# Edits to a minibinder against ribosomal protein L7Ae

The target was ribosomal protein L7Ae from Anoxynatronum.

Target sequence: MLGFAARAGKLISGETGSRIAVTKKKAKLMIMAEDAAATTQHEFMQLAERYQTPILKILTRQELGNAIGKSPRAIVVVVDPGFAIQINKRAAE

Starting binder sequence: MSESEEELRRKRRRIVETAKEIIKIFAEDGDAEEFQRRAEEALRRMEEAAEEGGSMEELERLFAELLQIAYDYLEKEAQ

Modelled complex:
């Protein structure tokens, strides 16, 4: 599913990329919107507990997306320097 | 102190500590002077808003501002 990103990044958004970062123990912390769907909240709260990853519930999906220049986002993850989930973010903007 | 007030105090602390960690991670790049200056100003305001009598709404808005500062930094780095 995920392709290579041309850029080094410290922020990952979206459920698939976030799940990968957490389960590979590359996530430093997670930020989850307070209005994320209940199933999303349950999944990521469980992942945070299992992988000992700090998680903060804050902001709405709209606010979180706006903060990172994107559409509404339920979750944003800060990852280790040098870790890259190679997401297909090629310059096809 | 009520449970509600204790939970709010805990959340304020977590928001500030999360902001500090973000700044630490992003500042490790070495050439992040503009990011660090902008982010630490936001953090100073967050610490003030997190004090007793401060506004949770303001603290949350400042956290969103910090994320924007971090995203802007990553966007410039990619160019």

All structures and effects described here were computed, and none was confirmed by experiment.

## 1. Position 56

The mutant with M to Y at position 56 was predicted to bind better than the starting design. Neither side chain, in helix 3, touched the target steadily. Binder K11 gained packing against target L56, but the contacts did not clearly explain the improvement. The edit was carried forward.

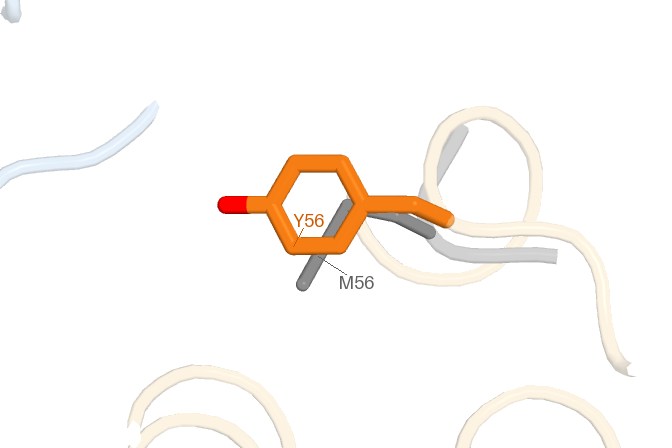
M to Y at position 56, with the old side chain gray, the new one orange and no target residue (blue in other close-ups) near enough to draw. Each close-up shows one of several predicted models, with close polar atoms joined by dashes; only those that persist from model to model count as bonds in the text.

## 2. Positions 26, 29, 71 and 74

With F to Y at position 26, D to L at 29, Y to H at 71 and L to E at 74, predicted affinity was maintained. Binder Y26 only grazed target K10 and L11, where phenylalanine had packed, and binder L29 traded a salt bridge to target K10 for contact with P81. Binder H71 added a hydrogen bond to the backbone of target I68, as did E74 to target K10 and L11. Gains and losses may have cancelled, and the edits were dropped.

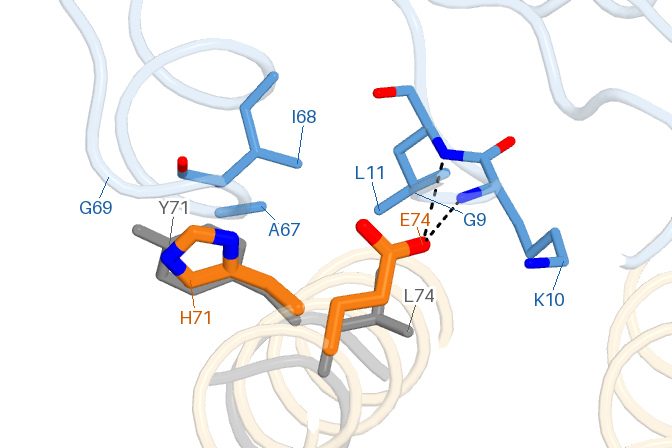
Y to H at position 71 and L to E at 74, beside target K10, L11 and I68.

## 3. Position 22

The predicted effect of I to T at position 22 was strongly unfavorable. Binder I22, in helix 1, had packed against L29 on a target strand, and the mutant could not be placed reliably. The smaller, polar threonine probably fitted this nonpolar spot poorly.

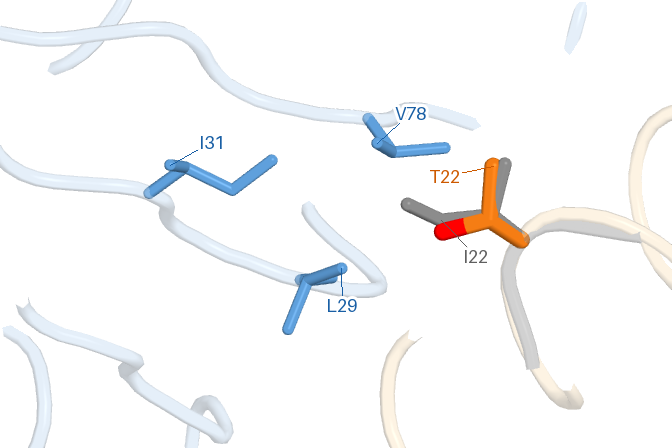
I to T at position 22, near target L29, I31 and V78.

## 4. Positions 15, 22, 71 and 74

Combining I to V at position 15, I to D at 22, Y to F at 71 and L to F at 74 was a large predicted setback. No dependable complex emerged. A carboxylate against nonpolar target L29 made binder D22 a plausible cause, although it was not tested alone.

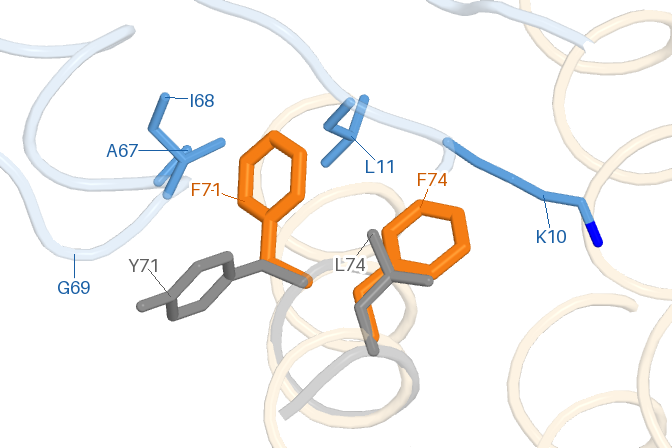
Y to F at position 71 and L to F at 74, laid onto the earlier pose near target K10, L11 and I68.

## 5. Positions 22, 25, 64 and 68

Together, I to L at position 22, I to W at 25, A to I at 64 and Q to F at 68 were a large loss for predicted binding. The original residues had touched target L29, K28 and V78, L59, and A67, respectively, whereas the mutant's placement was uncertain. Three side chains grew and may have crowded the interface. Position 22 may also have needed isoleucine's particular shape.

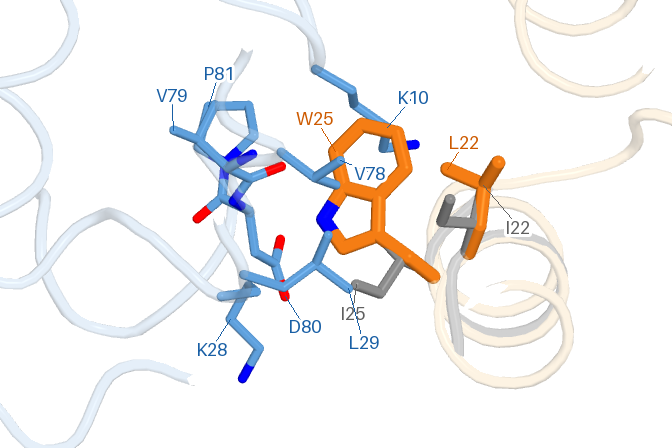
I to W at position 25 and I to L at 22, laid onto the earlier pose near target K28, L29 and V78.

## 6. Position 60

Under E to R at position 60, predicted affinity hardly moved. Binder R60 preserved packing on target I58, reached L59 and formed salt bridges with E34 and E63. Despite the matching charges, these contacts brought no clear benefit, and the edit was not kept.

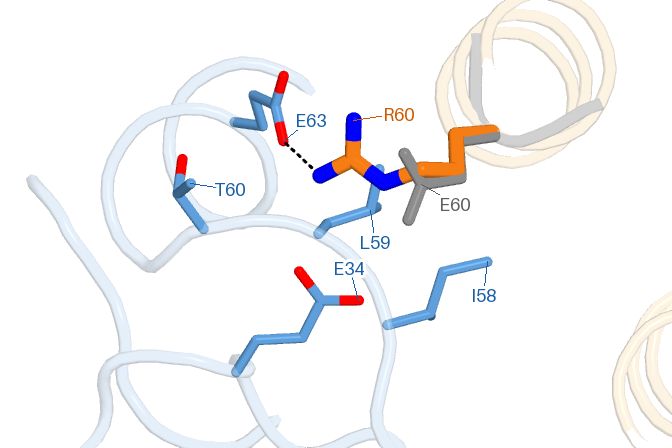
E to R at position 60, near target E34, I58 and E63.

## 7. Positions 60, 63, 71 and 78

The mutant with E to R at position 60, F to G at 63, Y to S at 71 and A to P at 78 was predicted to bind far worse than the best design so far. It yielded no trustworthy complex. Glycine removed a ring that had rested on target I31, L56 and I58, and serine removed another from I68. Glycine and proline could also have destabilized helix 3.

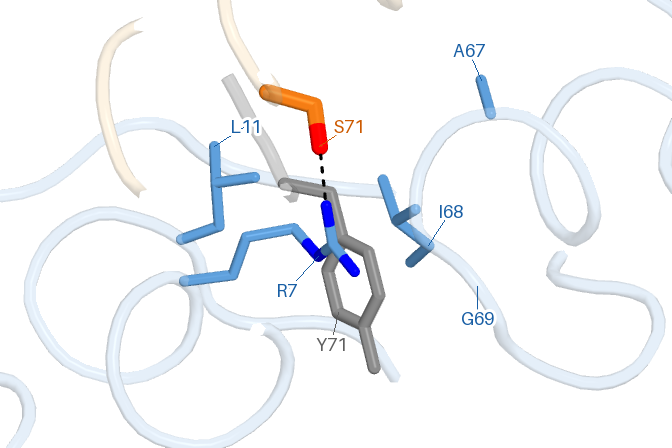
Y to S at position 71, near target L11, A67 and I68.

## 8. Positions 21, 60, 71 and 74

With E to Q at position 21, E to R at 60, Y to H at 71 and L to E at 74, predicted affinity improved. Binder Q21 loosened the contact with target L29, and H71 stayed against target I68. Binder R60 paired with target E34 and E63, while binder K11 lost its bridge to E34. Binder E74 hydrogen-bonded to the backbone of target K10 and L11, which leucine's side chain could not do, and packed on G9 and K10. No single edit could be credited, and all four were carried forward.

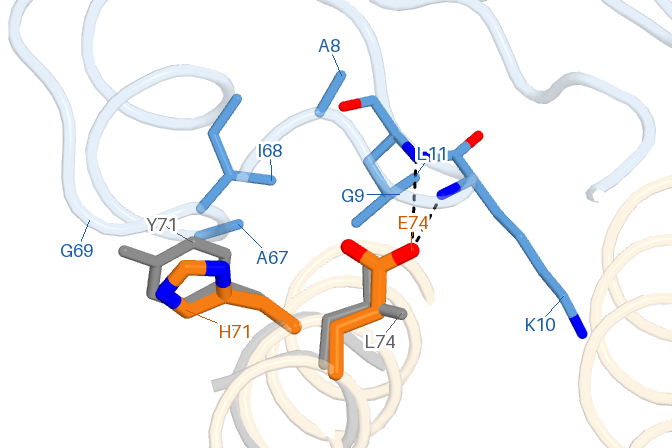
L to E at position 74 and Y to H at 71, beside target G9, K10, L11 and I68.

## 9. Positions 14, 25, 29 and 71

The combined effect of R to L at position 14, I to V at 25, D to G at 29 and H to T at 71 on predicted binding was negligible. The mutant lost a hydrogen bond to the backbone of target I55, packing on K28, and both a backbone hydrogen bond and a salt bridge to K10. Packing on target L56, V78 and I68 survived, suggesting that it mattered more. The edits were dropped.

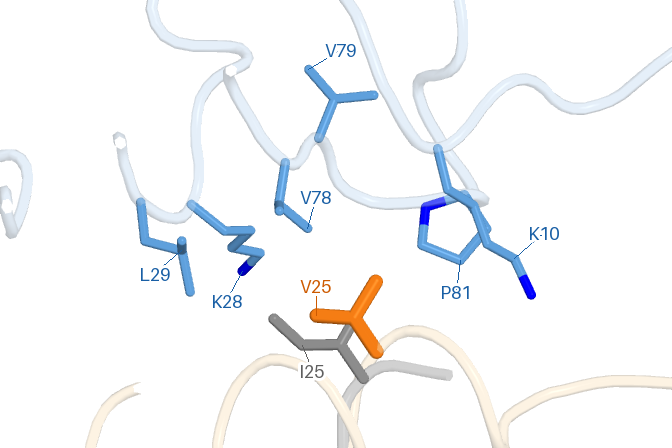
I to V at position 25, near target K10, K28 and V78.

## 10. Position 13

R to K at position 13 was a neutral change in the prediction and was not kept. It preserved the charge at a helix 1 site where neither residue held a steady target contact.

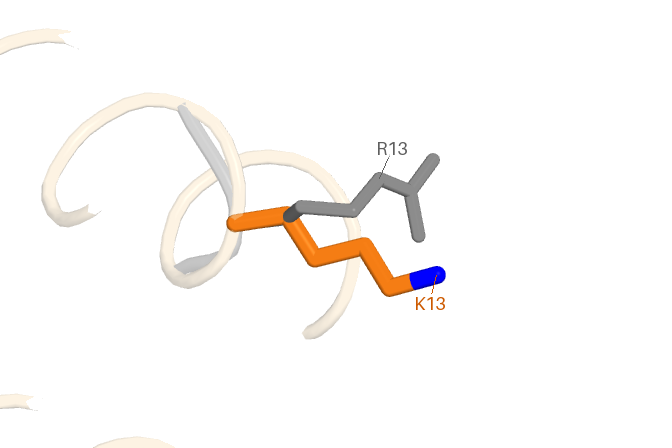
R to K at position 13, with no target residue near enough to draw.

## 11. Position 72

D to E at position 72 was predicted to be binding-neutral and was set aside. Neither acidic side chain, in helix 3, engaged the target consistently.

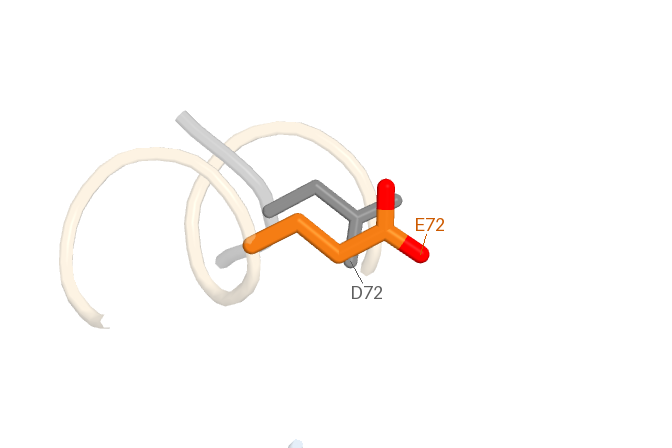
D to E at position 72, with no target residue close enough to show.

## 12. Position 26

Under F to K at position 26, predicted affinity moved downward. Binder F26 had packed on target K10 and L11, whereas lysine only brushed K10, and binder I25 lost its backbone hydrogen bond to that residue. As tyrosine had been tolerated in mutant 2, losing the ring or placing a positive charge near target K10 was the likely cost.

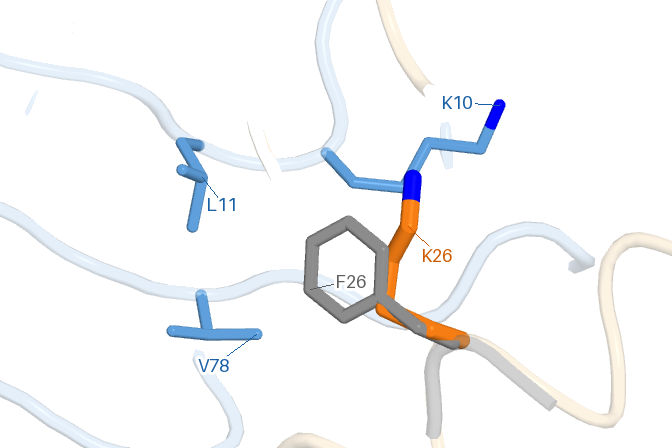
F to K at position 26, near target K10, L11 and V78.

## 13. Position 63

The mutant with F to H at position 63 was predicted to bind far worse than the best design so far. Binder F63 had covered target I31, L56 and I58, and with histidine no reliable arrangement was found. This hydrophobic patch apparently needed a large nonpolar ring, consistent with the glycine in mutant 7.

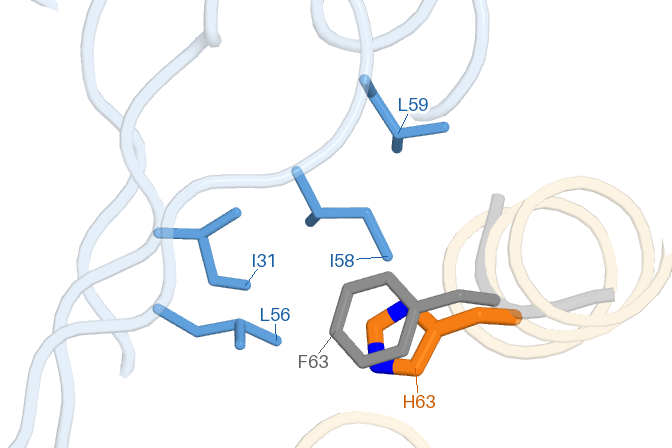
F to H at position 63, laid onto the earlier pose near target I31, L56 and I58.

## 14. Positions 11, 29, 67 and 68

With K to Y at position 11, D to Q at 29, L to A at 67 and Q to L at 68, predicted affinity worsened sharply. The complex could not be modelled with confidence. Binder L67 had packed on target I31 and A67, so alanine may have left a cavity. Losing binder K11's hydrogen bond to the backbone of target K57 could also have contributed.

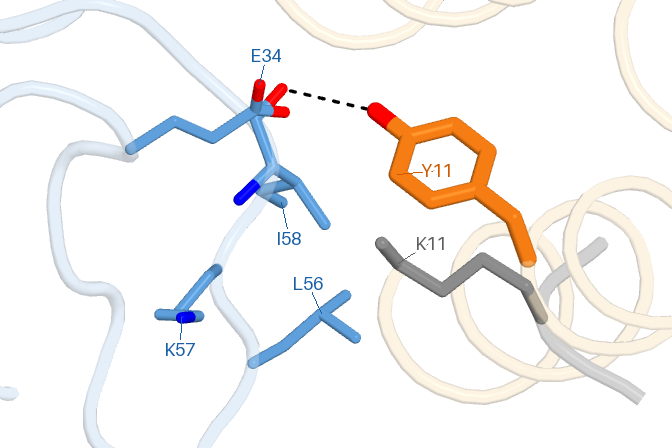
K to Y at position 11, near target E34, L56 and K57.

## 15. Position 21

Q to L at position 21 had essentially no effect on predicted binding. Leucine packed against target L29, which glutamine had only skimmed, but the closer contact apparently added little. Glutamine was retained.

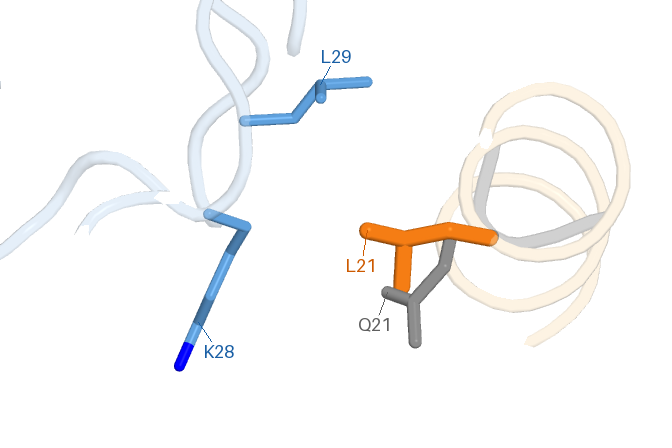
Q to L at position 21, near target K28 and L29.

## 16. Positions 15, 64, 70 and 74

Together, I to V at position 15, A to V at 64, A to M at 70 and E to D at 74 were a predicted setback. Binder V15 still touched target L56 and I58, and D74 preserved the backbone hydrogen bonds. Binder V64 reached target A67, and M70 packed on target L11. However, binder F26 lost target L11, I25 lost its hydrogen bond to target K10, and R60 lost its bridge to target E34. The bulkier residues may have shifted the fit.

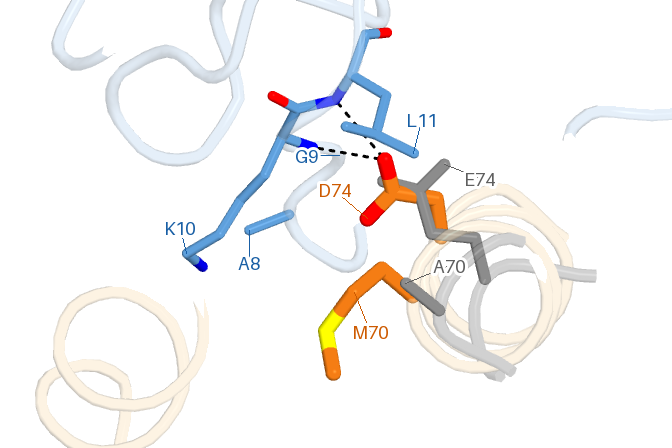
E to D at position 74 and A to M at 70, beside target G9, K10 and L11.

## 17. Position 18

T to L at position 18 was neither a gain nor a loss for predicted binding. Both residues packed on target L29 and L56, but with leucine, binder K11 and R14 no longer packed on L56, perhaps offsetting any benefit. Threonine was retained.

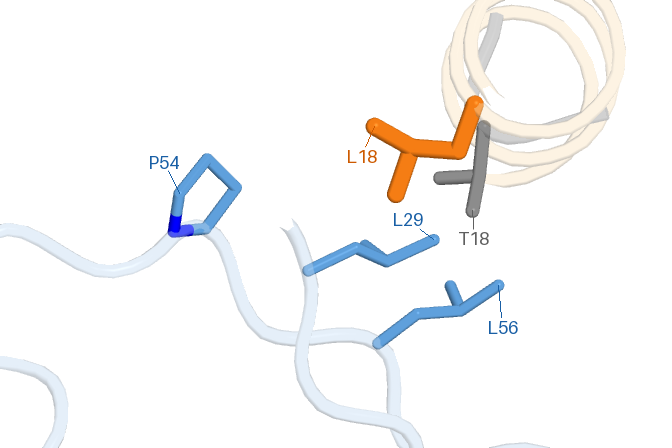
T to L at position 18, near target L29, P54 and L56.

## 18. Position 60

Under R to K at position 60, predicted affinity stayed about level. Lysine still packed on target I58 but gave up L59 and both salt bridges, while binder K11 regained its bridge to target E34. As in mutant 6, ion pairs from this position seemed to count for little. Arginine was retained.

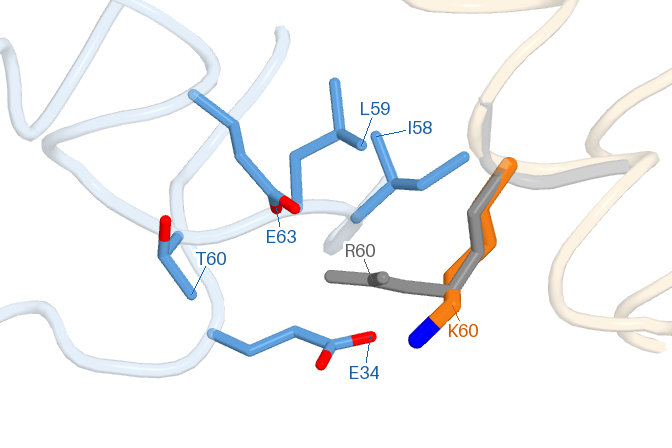
R to K at position 60, near target E34, I58 and E63.

## What the predictions favored

The best design overall was mutant 8, which carried Q21, Y56, R60, H71 and E74. It formed a confidently modelled interface and was predicted to bind better than the starting design.

Final binder sequence: MSESEEELRRKRRRIVETAKQIIKIFAEDGDAEEFQRRAEEALRRMEEAAEEGGSYEELRRLFAELLQIAHDYEEKEAQ

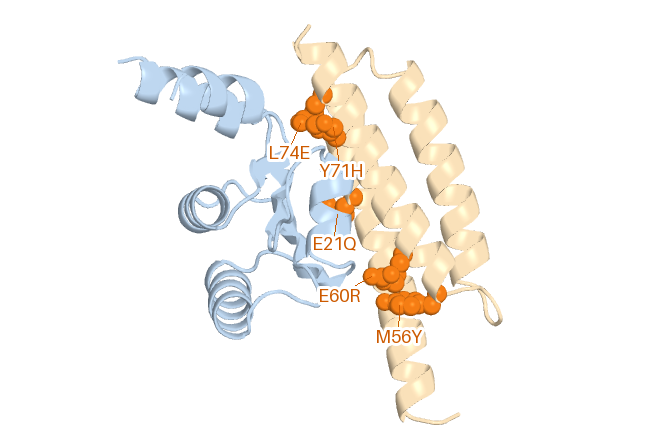
The final complex, with the target pale blue, the binder pale orange and side chains that differ from the start as orange spheres.

The predictions favored close nonpolar packing on the target's strands, above all from binder I22 on target L29 and binder F63 on target I31, L56 and I58. An aromatic ring was preferred at binder position 26, beside target K10 and L11. Binder I15 and L67 extended the nonpolar surface, although neither was tested alone.

At the edges, the improved combination placed binder E74 against the backbone of target K10 and L11, H71 against target I68, and R60 near target E34 and E63, but extra salt bridges alone did not help. Binder positions 13, 18, 21, 60 and 72 tolerated the single edits tried. The predictions argued against polar replacements at binder positions 22 and 63, lysine at 26 and, less certainly, added bulk at 64 or a shortened side chain at 67.